The target was the FCD domain protein from Brucella pseudogrignonensis.

Target sequence: MNIAKLTSDYRLPAETVLANELGVSRPVLRDALSILKSEGIIEARRGSGNFAKPEPSAQSDFSRPRNMNDLESCLRFRVVIECSAAEEAAKRRNDKDIALIAATIDAMQNGGQSAQTVAENDLDFHLAIARATKNPYYAMTLQFLRPDILFGLELGRQLRSVPTNVTSKRVKEEHLLIFEAIRLGETTQANSSMRQHLISGIERLFGRRSW

Starting antibody Fv, numbered sequentially along each chain: VH: EVQLQESGPSLVKPSQTLSLTCSVTGDSITSKSRSWIRKFPGNKLEYMGYITEGGSTHYHPSLKSRISITRDTSKNQHYLQLSSVTTEDTATYYCANPIGRYWGEGTLVTVSA VL: DIVLTQSPATLSVTPGDSVSLSCRASQSIGLFVHWYQQKSHESPRLLIKYSNILESGIPSRFSGSGSGTDFTLSINSVETEDFGMYFCQQDYGTLMTFGGGTKLEIK

Backbone model:
């Protein structure tokens, strides 16, 4: 498998399909996609549609949603993996792990000065937790899913109808509940706090779909 | 509802070991981390230390040589032992969650001859 | 060892006044500060966690702010039930410590 094939496989659904699947108007979706383009998360090819930008990776088959069901499946798979990661991190973290997770939360407070997107800062929080498990496959799995995760995070951020400061406060509180449980070694609470956080993220993206 | 209750002696002689028990009632068996905090005369609080769900302990450096926090998960109890006490250890002793959402009522311990 | 310095030590006010209590850390601790209230003959009560998150059940007249080294607890329109001791606590890393406290008393 080569980069050219992965790039051709990164084709996003047409705007009409995406708008219908997300329950938003086409102008709202177009504005969101324009921002994703400016952030380098997707690219347009003239006359061919929008394409997710591939991560520099030699061997990723997880890097493209084909439709909104594939994106939702990826995000629900995150729930399974990351709830387990939070639980295991609560058991195995050391002082360095706690400091690294705290640093990702602090970076999100100061995100306007970061070279990274808001979505990238959010994913860094989840990656720091995955590393605190001391099992490298948690972090490797999230890295393989990185393009799909970043796409979903940024799309959700651009499409929400609630003011950004209200949503950012709720997400901050969700992150802090997870961190608190991990810091204190409370494994059941770490699992459940991560579950609630990820499910809330899915609901913020898919919960307004019209049928 | 979760309730924490401290128990133990209210009077301890200098050089003895202070031993306190924290009992938890209600449906909280899955939360096994606990902290001990004391309030001195003069309204100063000291975070003495805590034990995590996994059993790791973290103690204030000034107490590290004298303090032991242990637990018995089958009894849903946590224990504080503070050795070689002096009158300066006279305080109200609390058990709580480490980021103190739930606190016991506190027990006054006086150290005097 | 992270030292939290609270000021003022005592603050005398009339019910209805709005007040601010200060907590300053000896080094940057990010947002990792919590605020407690303790009334006479009661156990401490968590008011604010992580600098500015209001604990469930705490009146909205309480608010918190700050990051890094300087933190503030604000009470908008003090009520008679608000008099007592106020403590900040840091949880940077695994070692936790309290500030020296501020007494809020009736003028």
């Amino acid at each position: 498998m080569n980069i050219a094939k992965l790039t051709s496989d990164y084709r996003l659904p047409a705007e009409t399909v995406l708008a219908n699947e997300l329950g938003v108007s086409r102008p709202v979706l177009r504005d969101a996609l324009s921002i994703l383009k400016s952030e380098g998360i997707i690219e347009a090819r003239r006359g061919s549609g929008n394409f997710a930008k591939p991560e520099p990776s030699a061997q990723s088959d997880f890097s493209r949603p084909r439709n909104m069901n594939d994106l939702e499946s990826c995000l629900r798979f995150r729930v399974v993996i990351e709830c387990s990661a939070a639980e295991e991190a609560a058991k195995r973290r050391n002082d360095k792990d706690i400091a690294l997770i705290a640093a990702t939360i602090d970076a999100m407070q100061n995100g306007g000065q970061s070279a990274q997107t808001v979505a990238e800062n959010d994913l860094d929080f989840h990656l720091a937790i995955a590393r605190a498990t001391k099992n490298p496959y948690y972090a490797m799995t999230l890295q393989f899913l990185r393009p799909d995760i970043l796409f979903g995070l940024e799309l959700g951020r651009q499409l929400r109808s609630v003011p950004t400061n209200v949503t950012s406060k709720r997400v901050k509180e969700e992150h802090l509940l997870i961190f608190e449980a991990i810091r204190l070694g409370e494994t059941t609470q770490a699992n459940s706090s991560m579950r609630q956080h990820l499910i809330s993220g899915i609901e913020r993206l898919f919960g307004r779909r019209s049928w | 509802e979760v309730q924490l209750q401290e128990s133990g002696p209210s009077l301890v002689k200098p050089s003895q070991t202070l031993s306190l028990t924290c009992s938890v009632t209600g449906d909280s068996i899955t939360s096994k981390s606990r902290s001990w905090i004391r309030k001195f005369p003069g309204n100063k609080l000291e975070y003495m230390g805590y034990i995590t769900e996994g059993g790791s302990t973290h103690y204030h450096p000034s107490l590290k040589s004298r303090i032991s926090i242990t637990r018995d998960t089958s009894k849903n109890q946590h224990y504080l032992q503070l050795s070689s006490v002096t009158t300066e250890d006279t305080a109200t002793y609390y058990c709580a969650n480490p980021i103190g959402r739930y606190w016991g009522e506190g027990t006054l311990v006086t150290v005097s001859a | 060892d992270i030292v939290l310095t609270q000021s003022p030590a005592t603050l005398s006010v009339t019910p209805g006044d709005s007040v601010s209590l200060s907590c300053r850390a000896s080094q940057s601790i990010g947002l990792f500060v919590h605020w407690y209230q303790q009334k006479s003959h009661e156990s401490p009560r968590l008011l604010i966690k992580y600098s500015n998150i209001l604990e469930s059940g705490i009146p909205s007249r309480f608010s918190g702010s700050g990051s890094g080294t300087d933190f503030t607890l604000s009470i908008n329109s003090v009520e008679t039930e608000d008099f007592g001791m106020y403590f900040c606590q840091q949880d940077y890393g695994t070692l936790m410590t309290f500030g020296g406290g501020t007494k809020l008393e009736i003028k």

All structures and effects described here were predicted by computation, and none was checked by experiment.

Heavy-chain Ser31Pro/Ser33Thr with light-chain Tyr50Leu was predicted to be strongly unfavorable for binding. In the starting design, heavy-chain Ser33 in CDR-H1 hydrogen-bonded to target Glu186, Ser31 grazed the same residue, and light-chain Tyr50 in CDR-L2 rested against target Leu176. The candidate could not be placed reliably on the target, and no single substitution could be blamed.

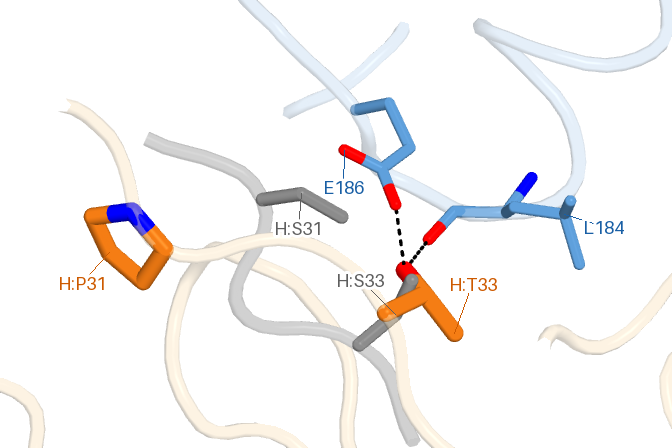
Heavy-chain Ser31Pro/Ser33Thr near target Leu184 and Glu186, with old side chains gray, new ones orange and target residues blue. Only one of the repeated predictions is pictured each time, with dashes for its possible hydrogen bonds; a bond that most other predictions lack is treated as absent in the text.

The predicted affinity conferred by heavy-chain Thr52Tyr/Glu53Tyr with light-chain Asp91Tyr fell far below that of the working design. In CDR-H2, Thr52 had touched target Leu184, while Glu53 lay against target Glu186 and hydrogen-bonded to the Thr187 backbone. Asp91 in CDR-L3 had engaged target Arg183. No dependable complex emerged, perhaps because the added rings crowded the interface.

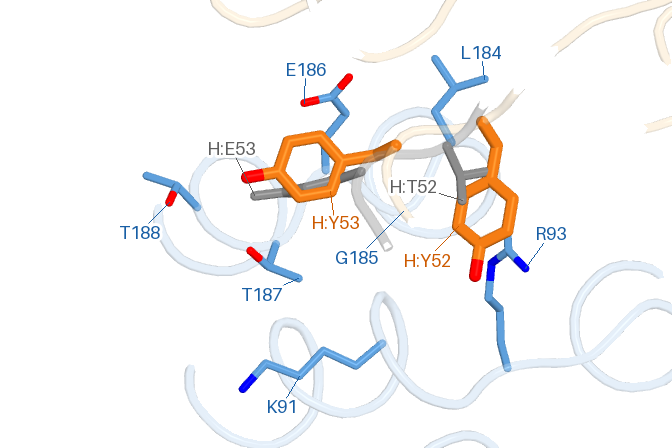
Heavy-chain Thr52Tyr/Glu53Tyr near target Leu184, Glu186 and Thr187.

For the heavy-chain Pro98Trp candidate, modelled binding deteriorated sharply. This CDR-H3 proline had sat against target Leu184, and with tryptophan the binding geometry became uncertain. The large indole probably did not fit the space.

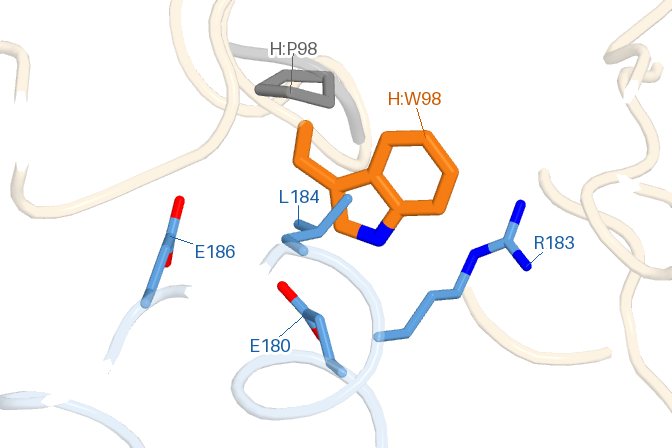
Heavy-chain Pro98Trp overlaid on the earlier pose, near target Arg183 and Leu184.

With heavy-chain Ser33Ile, the binder was expected to hold the target far less firmly. Isoleucine had no hydroxyl to offer target Glu186, and no convincing pose was found. A branched, nonpolar side chain seemed a poor replacement for a small polar one beside that carboxylate.

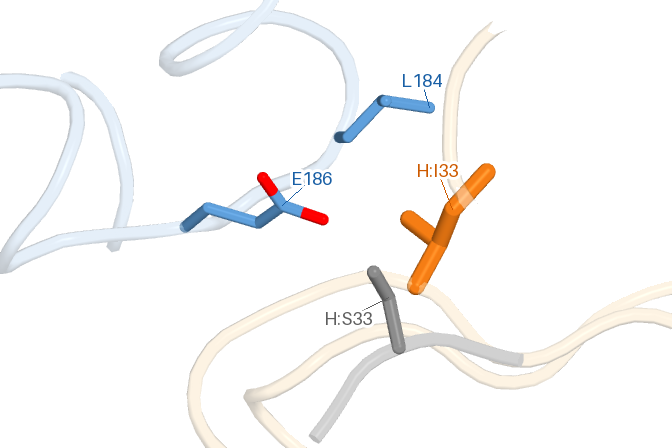
Heavy-chain Ser33Ile overlaid on the earlier pose, near target Leu184 and Glu186.

Light-chain Gly93Gln was computed to be favorable for binding. The CDR-L3 glycine had made a backbone hydrogen bond to target Arg183, whereas glutamine lay against target Asp95. Elsewhere, heavy-chain Thr52 met target Gly185, and hydrogen bonds formed from heavy-chain Glu53 to the target Thr188 backbone and from the light-chain Leu31 backbone to target Asp106. Light-chain Ile53 lost touch with target Glu173. The gain may therefore have involved a resettling of both chains. This candidate became the working design.

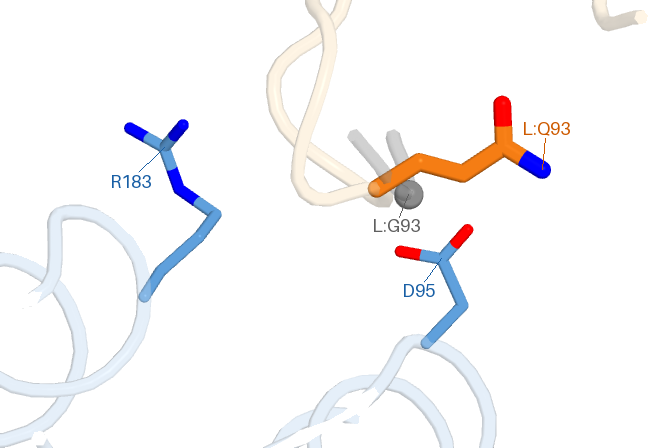
Light-chain Gly93Gln with target Asp95 and Arg183.

The modelled affinity conferred by light-chain Phe32Leu trailed that of the working design. The CDR-L1 phenylalanine had spanned target Ala102, Ile105 and Phe179, but leucine reached only Phe179, apparently leaving part of this hydrophobic patch between helices uncovered. Phenylalanine was retained.

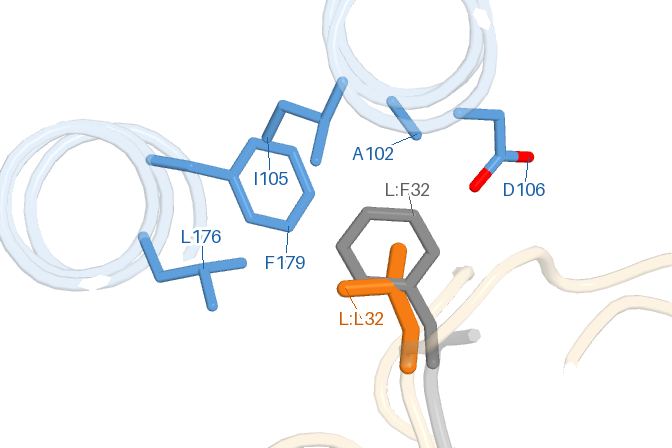
Light-chain Phe32Leu with target Ala102, Ile105 and Phe179.

For the candidate combining heavy-chain Tyr50Thr with light-chain Gly30Arg/Tyr92Arg, predicted binding deteriorated greatly. Heavy-chain Tyr50 had hydrogen-bonded to target Arg93 and leaned on Leu184. Light-chain Tyr92 had covered target Ala99 and Ala102, while light-chain Gly30 only brushed target Asp106. The candidate had no reliable pose. Lost aromatic packing was a plausible cause, though the substitutions were not separated.

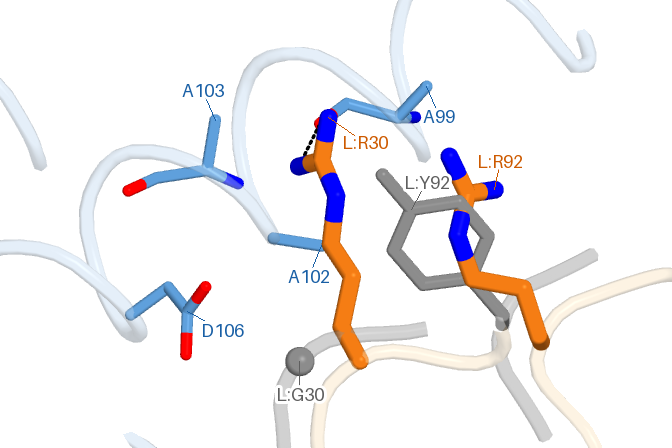
Light-chain Gly30Arg/Tyr92Arg near target Ala99, Ala102 and Asp106.

With light-chain Asp91Asn, the binder was predicted to hold the target more firmly. Aspartate had formed a salt bridge with target Arg183, whereas asparagine hydrogen-bonded to both Arg183 and Glu180. Removing a negative charge near that glutamate may have been worth more than the salt bridge. Heavy-chain Tyr50 also gained a hydrogen bond to the target Leu184 backbone, and heavy-chain Thr52 left target Gly185. The substitution was carried forward.

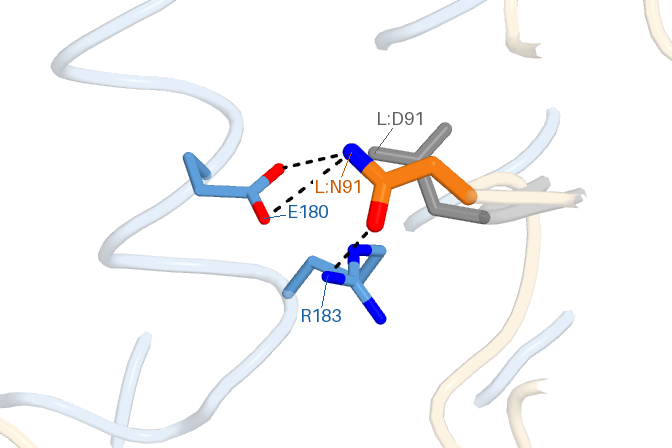
Light-chain Asp91Asn with target Glu180 and Arg183.

Light-chain Thr94His was strongly unfavorable for modelled binding. Threonine in CDR-L3 had hydrogen-bonded to target Asp95 through backbone and side chain, and histidine kept only the side-chain bond. Heavy-chain Tyr50 and light-chain Leu31 lost their hydrogen bonds to target Leu184 and Asp106, respectively, and light-chain Tyr92 came away from target Ala99. Such scattered losses suggested that the larger ring had shifted the binder.

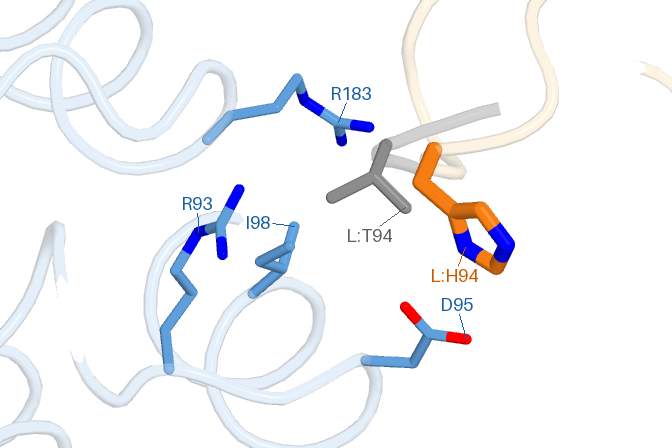
Light-chain Thr94His with target Arg93, Asp95 and Ile98.

The computed affinity conferred by light-chain Gln93Asp lagged far behind that of the working design. Glutamine had rested on target Asp95, and by this stage its backbone also bonded to target Arg183. Aspartate yielded no trustworthy complex, possibly because it was repelled by Asp95.

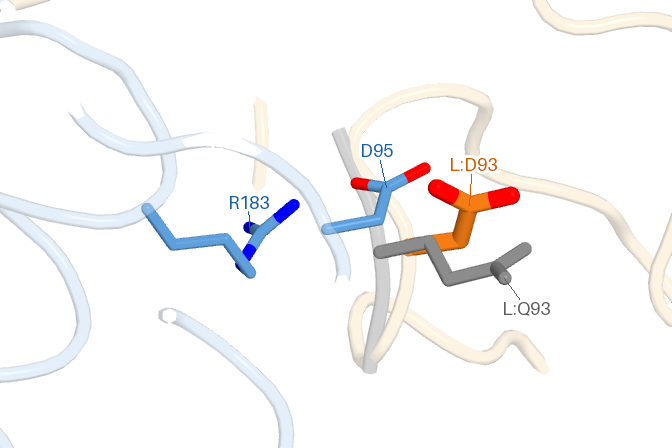
Light-chain Gln93Asp overlaid on the earlier pose, near target Asp95 and Arg183.

For the light-chain Leu31Ser candidate, predicted binding improved. Serine kept the CDR-L1 backbone hydrogen bond to target Asp106 and added one from its hydroxyl, giving up leucine's contact with target Gln109. A smaller side chain appeared to suit this polar part of the helix, and Ser31 entered the working design.

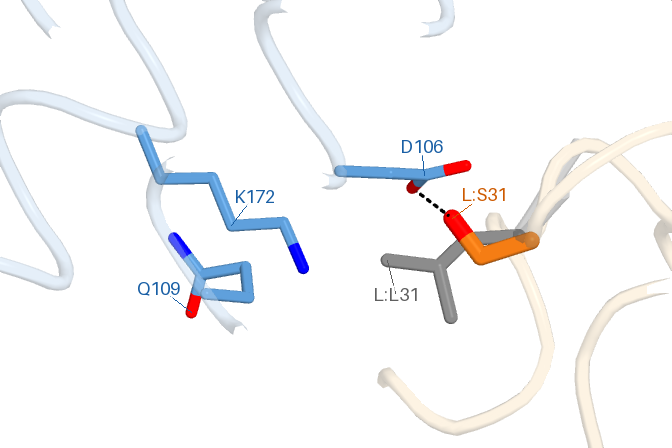
Light-chain Leu31Ser with target Asp106 and Gln109.

With heavy-chain Ile99Arg and light-chain Ile53Met/Asn91Val, the modelled binder held the target more firmly. In CDR-H3, isoleucine's contact with target Glu180 gave way to an arginine salt bridge with Glu186. In CDR-L2, methionine settled against target Leu176, which isoleucine had only skimmed. Light-chain Val91 kept the backbone bond to target Arg183 but lost asparagine's packing there and its hydrogen bond to Glu180. Heavy-chain Ser33 also lost a backbone bond to target Glu186. The new charge pairing and packing may have outweighed these losses, but individual credit could not be assigned. All three substitutions were kept.

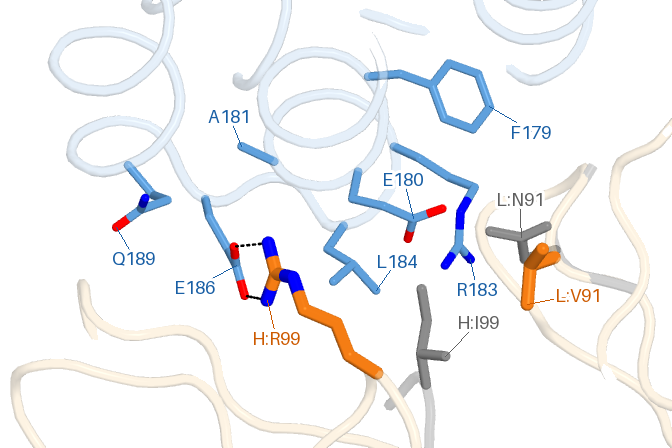
Heavy-chain Ile99Arg and light-chain Asn91Val with target Glu180, Arg183 and Glu186.

Light-chain Tyr92Trp was roughly neutral for predicted binding. Either ring covered target Ala99 and Ala102, so the larger one apparently added little. Light-chain Val91 gained packing against target Arg183, while heavy-chain Glu53 lost packing against target Thr188. The working design kept tyrosine.

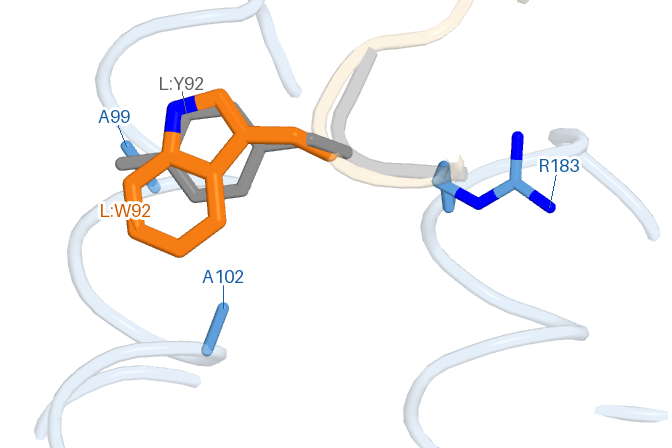
Light-chain Tyr92Trp with target Ala99 and Ala102.

The expected affinity conferred by light-chain Tyr92Leu about equalled that of the working design. Leucine touched target Ala99 but not Ala102, and heavy-chain Glu53 lost its hydrogen bond to the target Thr188 backbone. A nonpolar contact without a ring seemed sufficient here, though the substitution was not adopted.

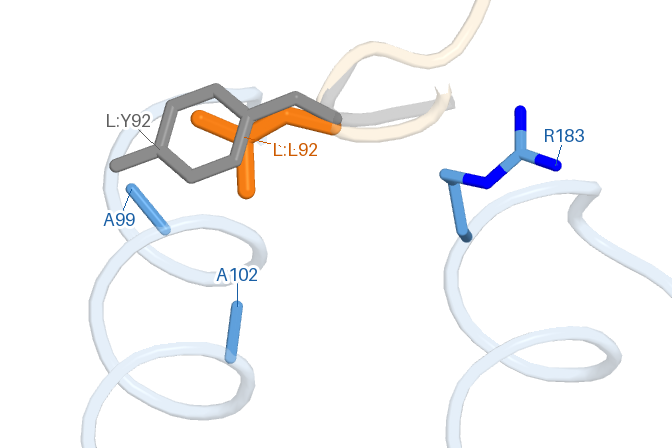
Light-chain Tyr92Leu with target Ala99 and Ala102.

For heavy-chain Tyr50Arg with light-chain Phe32Met/Tyr92Phe, computed binding persisted essentially unchanged. Arginine preserved tyrosine's packing and hydrogen bond at target Leu184 but came near the like charge of Arg93. Methionine still spanned target Ala102, Ile105 and Phe179, unlike the earlier leucine, although it lost Asp106 and Leu176. Light-chain Phe92 covered target Ala99 and Ala102 as before, and heavy-chain Ser33 regained its backbone bond to target Glu186. Gains and losses may have cancelled, and the working design stood.

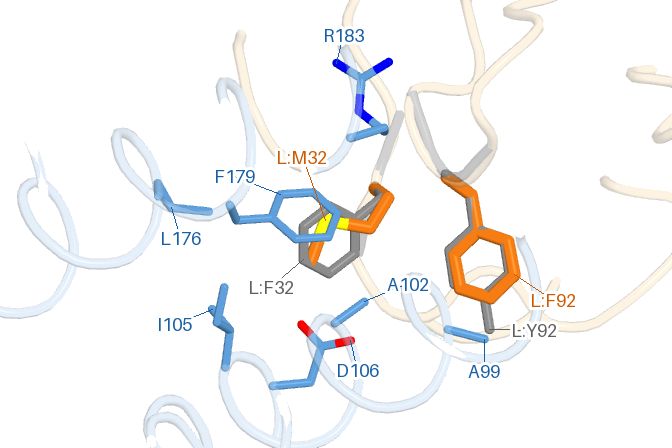
Light-chain Phe32Met/Tyr92Phe with target Ala99, Ala102, Ile105 and Phe179.

With light-chain Val91Ile, the binder was predicted to hold the target about as firmly. Isoleucine retained the backbone hydrogen bond to target Arg183 and added packing against it, without evident benefit. Valine stayed.

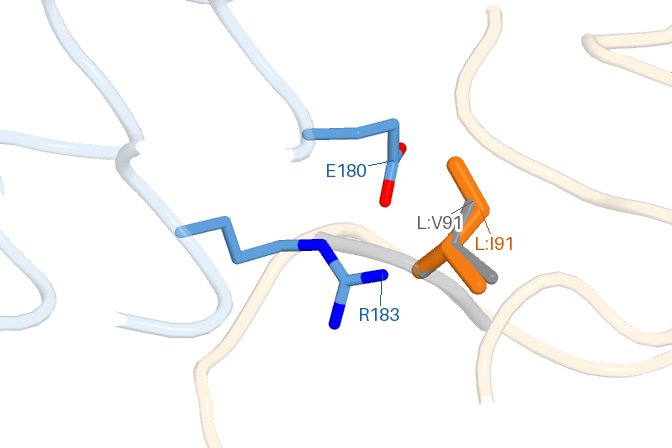
Light-chain Val91Ile with target Glu180 and Arg183.

Light-chain Ser31Ala was approximately neutral for modelled binding. Alanine lost serine's hydrogen bonds to target Asp106 and scarcely reached it, so the contacts did not explain the result. The earlier gain at this position may have owed more to removing leucine's bulk than to adding a hydroxyl. Serine was retained.

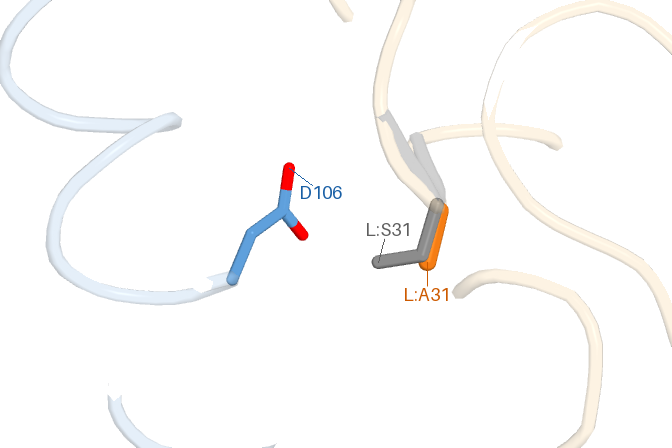
Light-chain Ser31Ala with target Asp106.

The best design overall carried heavy-chain Ile99Arg and light-chain Leu31Ser/Ile53Met/Asp91Val/Gly93Gln. It was predicted to bind far better than the starting design, and its interface was modelled with confidence.

Final design: VH: EVQLQESGPSLVKPSQTLSLTCSVTGDSITSKSRSWIRKFPGNKLEYMGYITEGGSTHYHPSLKSRISITRDTSKNQHYLQLSSVTTEDTATYYCANPRGRYWGEGTLVTVSA VL: DIVLTQSPATLSVTPGDSVSLSCRASQSIGSFVHWYQQKSHESPRLLIKYSNMLESGIPSRFSGSGSGTDFTLSINSVETEDFGMYFCQQVYQTLMTFGGGTKLEIK

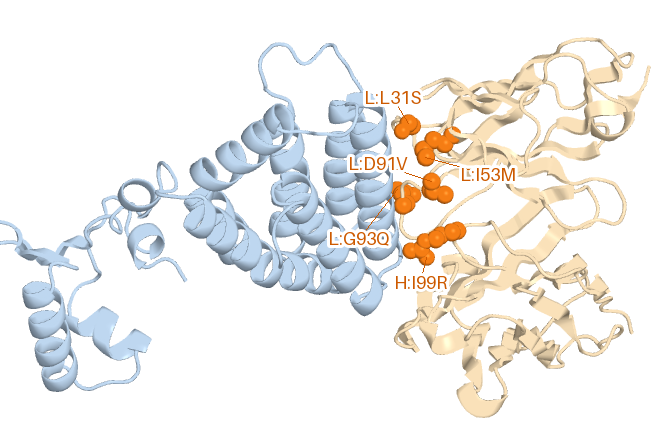
The whole final complex, with the target pale blue, the binder pale orange and side chains that differ from the start as orange spheres.

On the light chain, the predictions favored hydrophobic cover for the target's helices. Position 32 did best with a side chain spanning target Ala102, Ile105 and Phe179, as phenylalanine did and methionine did within a combination. Position 92 accepted an aromatic residue or leucine over target Ala99, and light-chain Tyr50 and Met53 covered target Leu176. Around this patch, the preferred light-chain residues were small at 31, uncharged and of modest size at 91 beside target Glu180 and Arg183, and glutamine at 93 and threonine at 94 against target Asp95.

On the heavy chain, the favored arrangement gripped the target from Leu184 to Gln189. Pro98 and Tyr50 lay against target Leu184, Glu53 hydrogen-bonded to the target backbone, and Ser33 and Arg99 offered a hydroxyl and a positive charge to target Glu186, although the arginine was never assessed alone. The predictions argued against added bulk at heavy-chain 33 and 98 or light-chain 94, leucine at light-chain 31 or 32, and aspartate at light-chain 91 or 93, where it faced the target's own acidic residues.